# A nanobody against the anti-sigma F factor antagonist

The nanobody covers a patch of loops and neighbouring helices on the anti-sigma F factor antagonist from Sporomusaceae. This surface mixes acidic and hydrophobic side chains with exposed backbone. All complexes here are computed models, and the binding outcomes are predictions drawn from them, not measurements.

Target: MNISTSMKKGILVIRAEGDLDMHVSNQFRQTFDEALDSSGARSAVLNFQGITFVDSSGIGVILGRYKRITAQGGKMAVTNLEPQVQKLFELAGLSQIIHFFNNETEALEML

Starting nanobody: QVQLQESGGGLVQPGGSLRLSCAASGFTFSSYRMSWVRQAPGEGREWVSSISSSGGTTYYADSVKGRFTIARDNVKNTLYLLMDSLKSDDTAVYYCAKTYGFIGGRGLYTYWGQGTQVTVSS

Predicted structure:
């Protein structure tokens, strides 16, 4: 899994590609948490262009990061989802709590 | 258009070996997890094996561990299944599948091919 982080307009942007599964869930959690701590951001955008596989561990790590963001009064969005992955996230209930946008620009404007 | 074409099936005696191939086109093969799924007559589909997009991680059903090897060639856009120590229970149509998830013990697939028949008979 390739993960990168940046700051845009005071919002943490996490970009990831590959498999979001049990093998990388700890890496994703650690990278997210370290970037959030060092940046001081309250809100985050997850750009999942290139995420092509997700399992239950991947869903769980996203929920855990959502809970952390909301505990500090922030909002979380996800962008650039492939259609099948987006459908999987919707069936898992994520669309009821996390904002879905087509791309980073839209998310940064609306979040 | 996504196309997956399996080949390499046939009739083999118990204890024998076969190598299945799956030629992929119409998508960026190297970006996706791929799986082999089989279906015996009168039964549902059974997940056999999966391989990560890079080929670095492989997964096997308990029924085939130690006997089957999954591999991929991302230059040739080809998925392989090397089957050793074949048993009559391995008789099935074998499908190559483009995979996007694994939830509740169930693989989630977007496309699969027409299949190749493997028959193991004494």
């Amino acid at each position: 899994m390739n993960i990168s982080t940046s700051m845009k307009k005071g919002i943490l942007v996490i970009r990831a590609e590959g498999d979001l599964d049990m093998h990388v869930s700890n890496q994703f959690r650690q990278t997210f948490d370290e970037a959030l701590d060092s940046s001081g951001a309250r809100s985050a955008v997850l750009n999942f262009q290139g995420i092509t596989f997700v399992d239950s561990s991947g869903i769980g790590v996203i929920l855990g990061r959502y809970k952390r963001i909301t505990a500090q009064g922030g909002k979380m969005a996800v962008t650039n989802l492939e259609p099948q992955v987006q459908k999987l996230f919707e069936l898992a209930g994520l669309s009821q709590i996390i904002h879905f946008f087509n791309n980073e620009t839209e998310a940064l404007e609306m979040l | 258009q996504v196309q997956l074409q399996e080949s390499g099936g046939g009739l083999v005696q118990p204890g024998g070996s076969l190598r299945l191939s799956c030629a992929a086109s119409g998508f960026t093969f190297s970006s996706y997890r791929m799986s082999w799924v089989r279906q015996a007559p009168g039964e549902g589909r059974e997940w056999v094996s999966s391989i990560s997009s890079s080929g670095g991680t492989t997964y096997y059903a308990d029924s085939v561990k130690g006997r089957f090897t999954i591999a991929r060639d991302n230059v040739k856009n080809t998925l392989y299944l090397l089957m050793d120590s074949l048993k009559s229970d391995d008789t099935a149509v074998y499908y190559c599948a483009k995979t996007y998830g694994f939830i509740g013990g169930r693989g989630l697939y977007t496309y699969w091919g027409q299949g190749t028949q493997v028959t193991v008979s004494s």

Numbering runs sequentially along each chain, without an antibody scheme. Each mutant is made from, and compared with, the incumbent, the best design so far.

## CDR1, CDR2 and the acidic loops

Tryptophan in place of the binder's Tyr32, lysine in place of Arg33 and proline in place of Thr57 give a large predicted loss. In the incumbent, Tyr32 lies against target Thr52 and hydrogen-bonds to target Glu82, Arg33 forms salt bridges with target Asp19 and Asp21, and Thr57 touches target His23. The mutant cannot be placed reliably. Disturbed polar pairing is plausible, but no single mutation can be blamed.

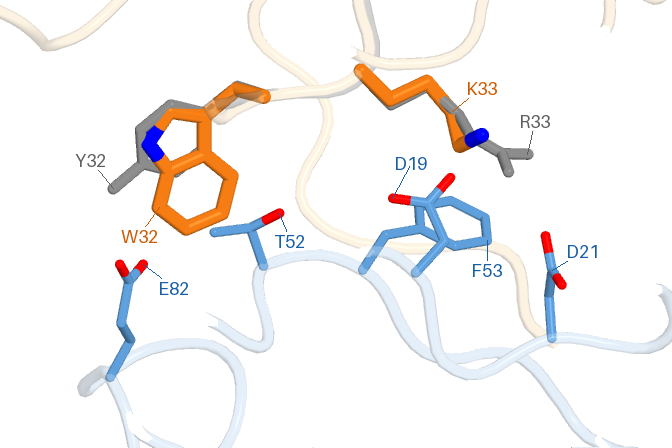
Tryptophan and lysine in place of Tyr32 and Arg33, overlaid on the incumbent's pose near target Asp19, Asp21 and Glu82, with old side chains gray, new ones orange and target residues blue. These views use one predicted model apiece and draw its polar contacts as dashes; the text follows the consensus of the predictions, so the two can differ.

## CDR3 along the target's central loop

Threonine in place of the binder's Gly104 brings a large predicted loss. The glycine only grazes target Ser56, and the mutant has no dependable pose. CDR3 may need a backbone shape here that a branched residue resists.

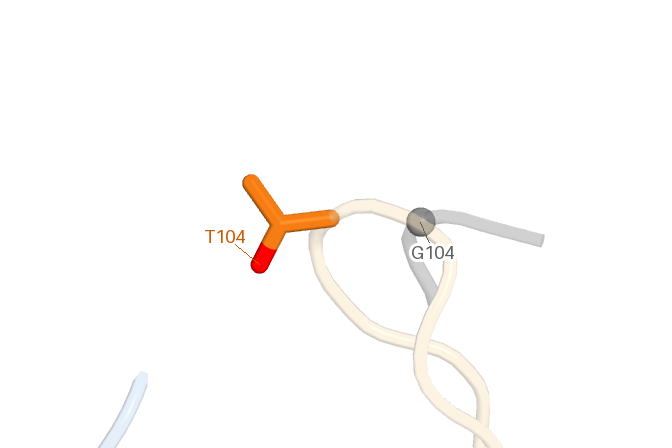
Threonine in place of Gly104, with no target residue near enough to draw.

With valine in place of the binder's Thr99, the result is a predicted loss. Threonine rests against target Phe53, while valine's placement is uncertain. The two are nearly the same shape, which suggests that the hydroxyl matters, although the contacts do not show how.

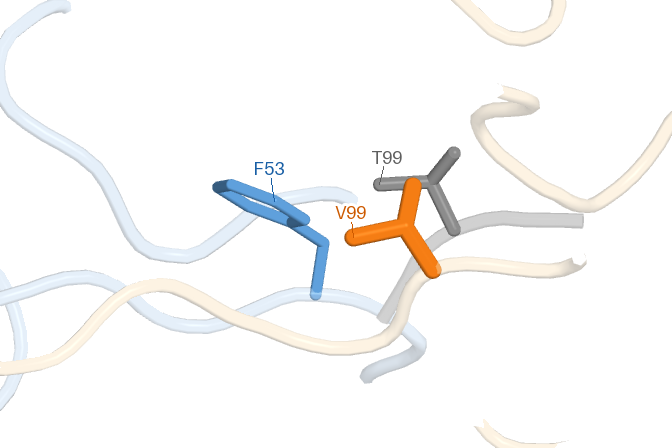
Valine in place of Thr99, beside target Phe53.

Isoleucine in place of the binder's Gly101 produces a large predicted loss. Glycine brushes target Phe53 and Val54, between binder residues 100 and 102, whose backbones hydrogen-bond to that of Val54. No trustworthy pose emerges, but a bulky side chain could pry these backbones apart.

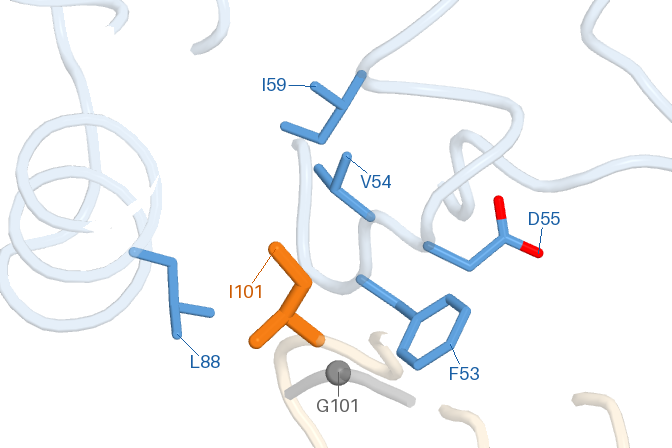
Isoleucine in place of Gly101, among target Phe53, Val54, Asp55, Ile59 and Leu88.

Valine in place of the same Gly101 also gives a large predicted loss. Its binding geometry is unresolved too. Valine is smaller than isoleucine but likewise branches next to the backbone, so it may cause similar crowding.

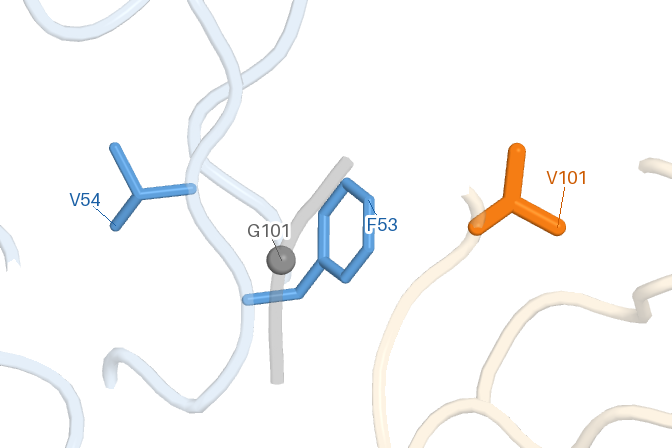
Valine in place of Gly101, overlaid on the incumbent's pose near target Phe53 and Val54.

## CDR1 beside target Glu82

Arginine in place of the binder's Ser31 yields a predicted gain and is carried forward. The backbone hydrogen bond to target Thr52 persists, and the long, positive side chain adds a salt bridge to target Glu82. This pairing probably outweighs the loss of packing between binder Thr110 and target Gln84.

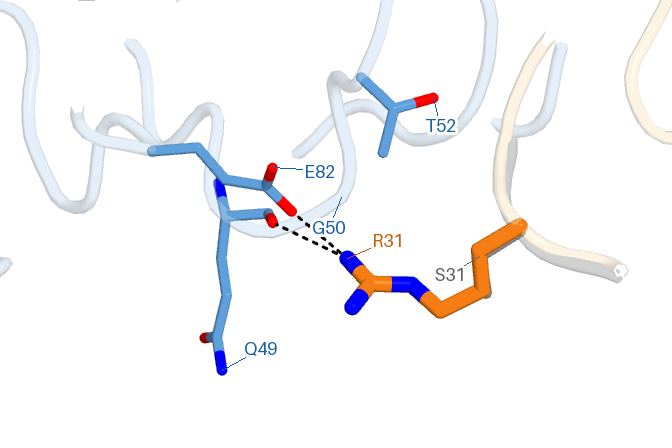
Arginine in place of Ser31, near target Gln49, Gly50, Thr52 and Glu82.

## CDR3 and the helix bearing target Gln84 and Leu88

Phenylalanine in place of the binder's Tyr100, with aspartate in place of Thr110, gives a predicted gain, and this mutant becomes the incumbent. Phe100 keeps tyrosine's backbone bond to target Val54 and its packing against target Gln84 and Leu88, so the hydroxyl appears dispensable. Asp110 settles against the polar Gln84, which threonine by now scarcely reaches. Either mutation, or both, could be responsible.

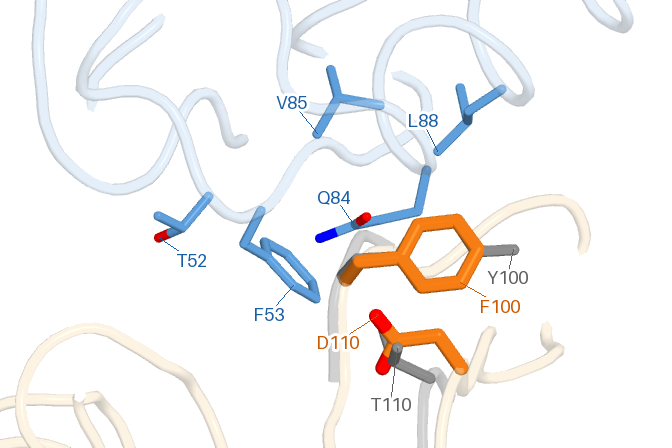
Phenylalanine and aspartate in place of Tyr100 and Thr110, near target Gln84, Val85 and Leu88.

Isoleucine in place of the binder's Phe100 leads to a large predicted loss. It retains the contacts with target Val54 and Gln84 but misses target Leu88, and binder Ile103 leaves target Ser56. A branched aliphatic group seems a poor substitute for a flat ring.

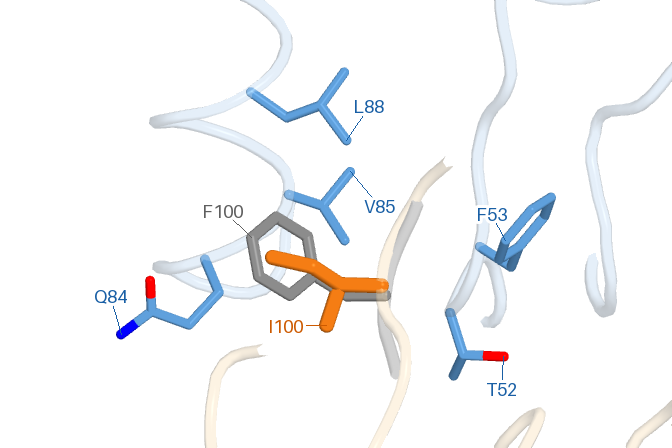
Isoleucine in place of Phe100, near target Phe53, Gln84 and Leu88.

Serine in place of the binder's Arg31, serine in place of Gly55 and valine in place of Phe100 together cause a large predicted loss. The salt bridge to target Glu82 disappears, and position 100 trades target Leu88 for Val85. Binder position 55 has no steady contact either way, making the missing charge and ring the likelier causes.

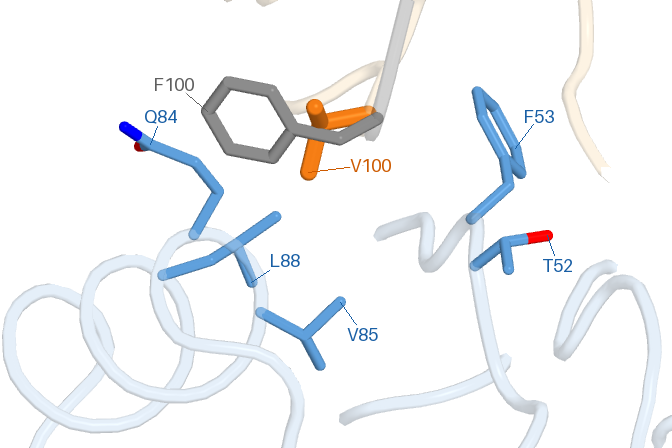
Valine in place of Phe100, near target Gln84, Val85 and Leu88.

For alanine in place of the binder's Gly101, serine in place of Gly104 and valine in place of Leu108, the predicted loss is large. Positions 101 and 104 still touch the target only lightly. The shorter Val108 no longer reaches target Leu88, and binder Phe100 and Ile103 also lose some packing. Thinner hydrophobic cover or an altered loop shape could be at fault.

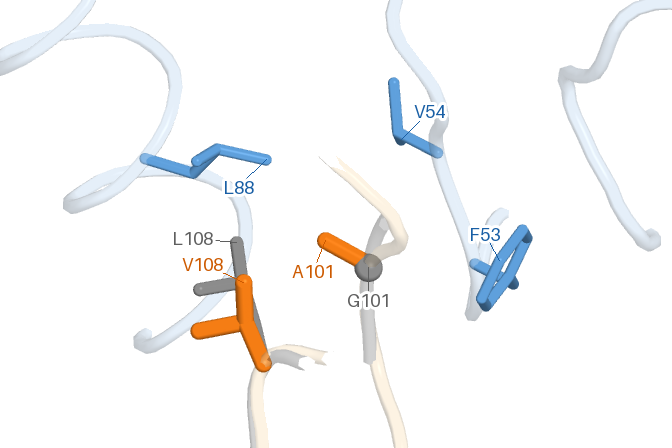
Alanine and valine in place of Gly101 and Leu108, near target Phe53, Val54 and Leu88.

Serine in place of the binder's Gly101 and leucine in place of Ile103 result in a predicted loss. Leucine preserves the contacts with target Asp55, Ser56 and Leu88. Serine meets Leu88 and hydrogen-bonds to the backbone of target Val54, but binder Phe102 loses its own backbone bond there, while binder Phe100 and Leu108 slip off Leu88. The new contacts may simply displace better ones.

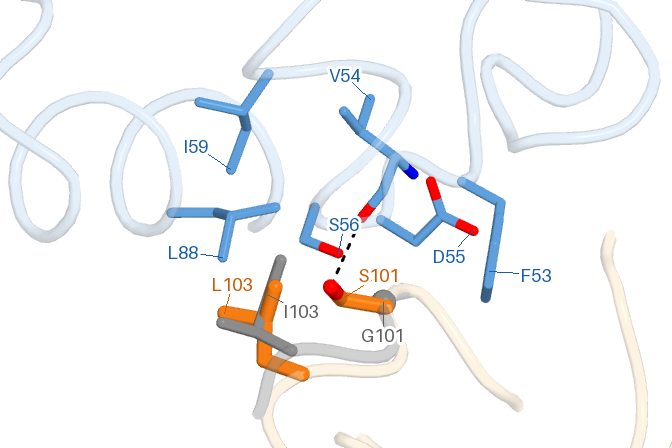
Serine and leucine in place of Gly101 and Ile103, near target Val54, Asp55, Ser56 and Leu88.

## Around target His23 and Phe53

Tyrosine in place of the binder's Thr57, alanine in place of Gly101 and tyrosine in place of Phe102 bring a predicted gain, and all are kept. Tyr57 lies against target His23, with which the incumbent's threonine has no steady contact. Tyr102 maintains the packing on target Phe53 and the backbone bond to target Val54, and Ala101 makes only glancing contact. The new ring at His23 is a plausible, though not isolated, cause. The gain comes even as binder Phe100 and Leu108 loosen from target Leu88, and Ile103 from target Ser56.

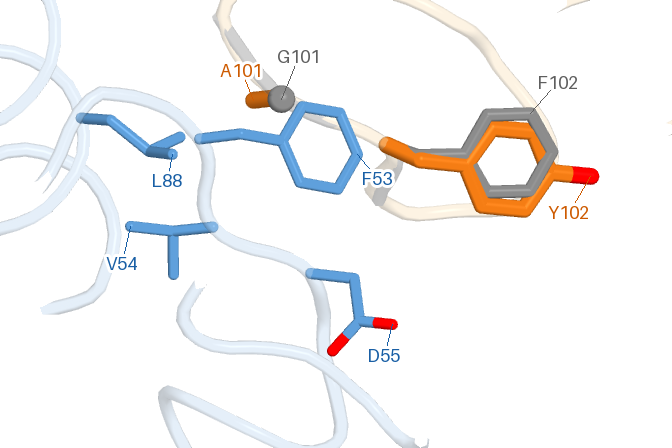
Alanine and tyrosine in place of Gly101 and Phe102, near target Phe53, Val54, Asp55 and Leu88.

Leucine in place of the binder's Ala101, tryptophan in place of Tyr102 and threonine in place of Gly104 incur a large predicted loss. The model finds no convincing arrangement. All three add bulk where CDR3 follows the target loop, and Thr104 has already proved unfavorable alone in an earlier design.

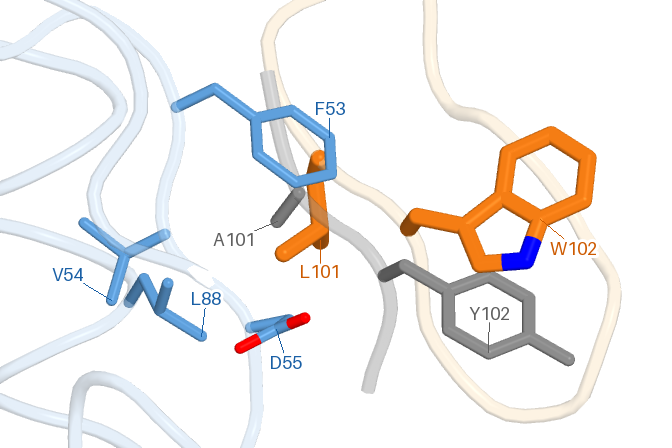
Leucine and tryptophan in place of Ala101 and Tyr102, near target Phe53, Val54, Asp55 and Leu88.

Threonine in place of the binder's Arg31, with leucine in place of Tyr102, shows a predicted loss. Position 31 keeps its backbone bond to target Thr52, and this incumbent already lacks the salt bridge to target Glu82. Leu102 retains the contacts with target Phe53 and Val54 and adds a backbone bond to target Ser56. The contacts therefore leave the loss unexplained.

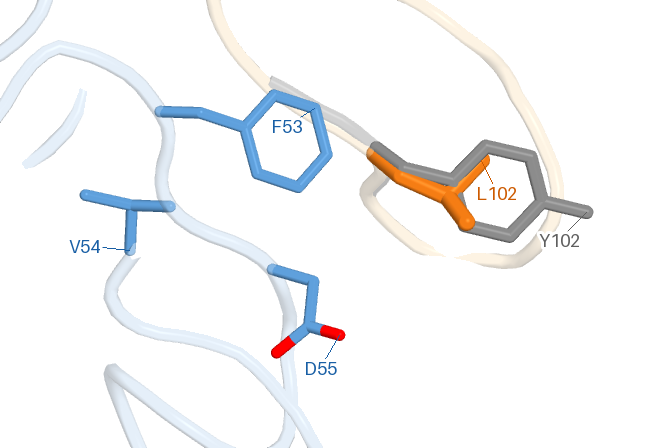
Leucine in place of Tyr102, near target Phe53, Val54 and Asp55.

With asparagine in place of the binder's Tyr57 and valine in place of both Ala101 and Leu108, a large predicted loss follows. The mutant's contacts are uncertain. It removes the ring beside target His23 and introduces branching at position 101, and either may contribute.

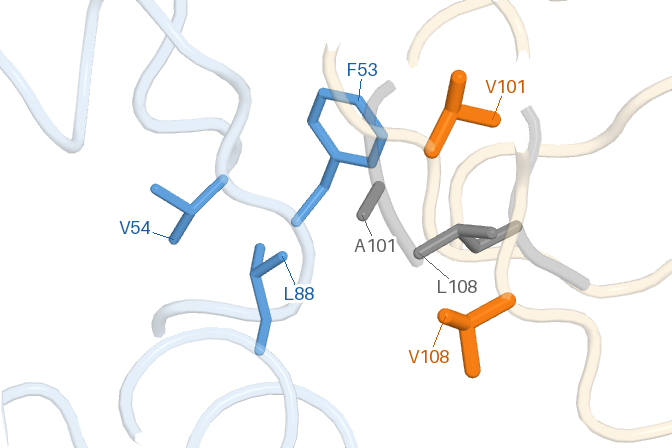
Valines in place of Ala101 and Leu108, near target Phe53, Val54 and Leu88.

## The base of CDR3 and neighbouring CDR1

Phenylalanine in place of the binder's Thr99 gives a large predicted loss. Both residues pack against target Phe53, so the contacts offer no explanation. The site may be too tight for a ring.

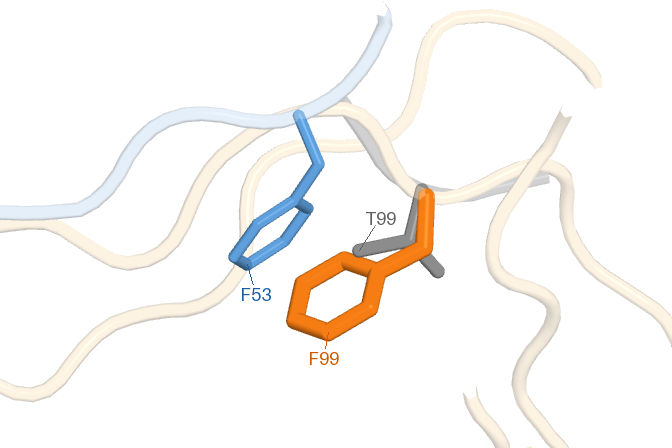
Phenylalanine in place of Thr99, beside target Phe53.

Valine in place of the binder's Phe100, now on its own, produces a large predicted loss. The contacts with target Val54 and Gln84 survive, and binder Ala101 and Ile103 even gain packing. Since this incumbent's Phe100 already misses target Leu88, the preference for a ring probably reflects its shape or its support of CDR3 more than that particular contact.

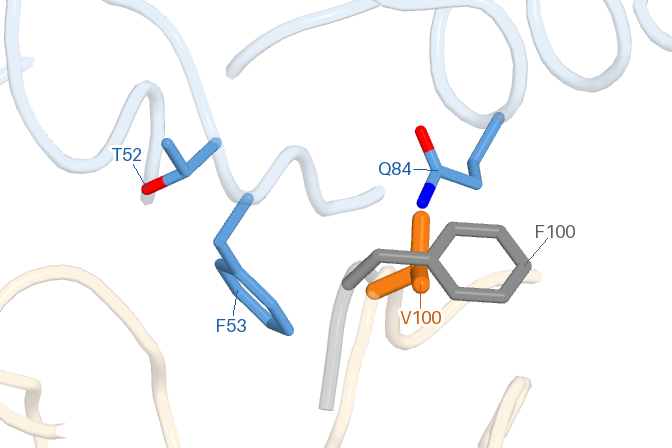
Valine in place of Phe100, near target Thr52, Phe53 and Gln84.

Histidine in place of both the binder's Arg31 and Thr99, with alanine in place of Tyr32, amounts to a large predicted loss. The mutant has no reliable placement. Alanine cannot reproduce tyrosine's hydrogen bond to target Glu82, and His99 may crowd target Phe53, but these effects cannot be separated.

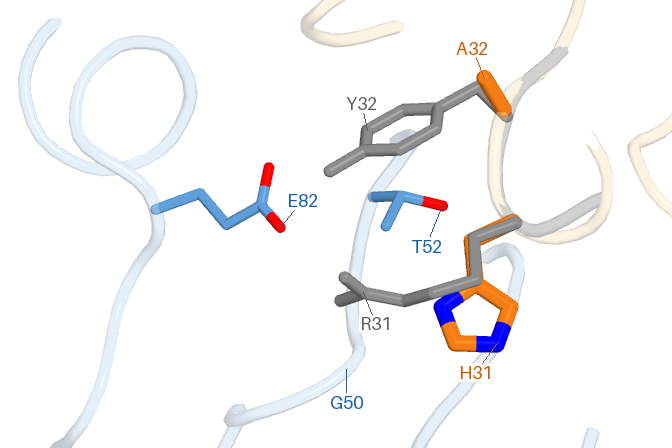
Histidine and alanine in place of Arg31 and Tyr32, overlaid on the incumbent's pose near target Gly50, Thr52 and Glu82.

## The whole interface

The best design overall carries Arg31, Tyr57, Phe100, Ala101, Tyr102 and Asp110. It shows a large predicted gain over the start, with a confidently modelled interface.

Final nanobody: QVQLQESGGGLVQPGGSLRLSCAASGFTFSRYRMSWVRQAPGEGREWVSSISSSGGYTYYADSVKGRFTIARDNVKNTLYLLMDSLKSDDTAVYYCAKTFAYIGGRGLYDYWGQGTQVTVSS

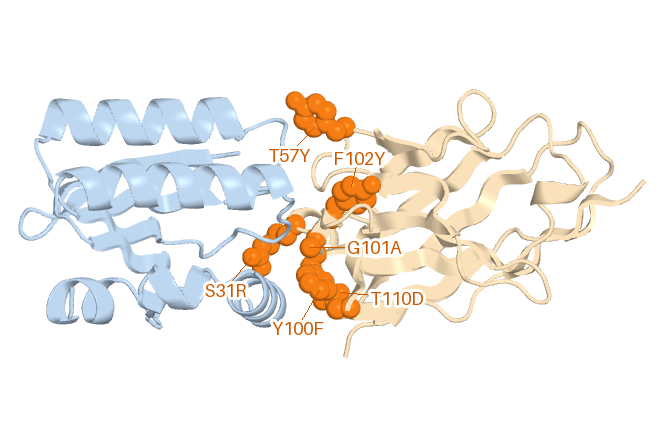
The final complex, with the target pale blue, the binder pale orange and side chains that differ from the start as orange spheres.

The predictions favor a CDR3 that pairs its backbone with target Val54 through aromatic residues at 100 and 102, separated by glycine or alanine. Around this core, they favor threonine at 99 against target Phe53 and glycine at 104. The best design also holds hydrophobic Ile103 against target Leu88 and Asp110 against target Gln84, though neither is tested alone.

In the other loops, the favored design has arginine at 31 beside target Thr52, Tyr32 bonded to target Glu82, Arg33 paired with target Asp19 and Asp21, and tyrosines at 57 and 59 around target His23.

The predictions discourage branched side chains at binder positions 101 and 104, valine or isoleucine at 100, and valine or a bulky ring at 99.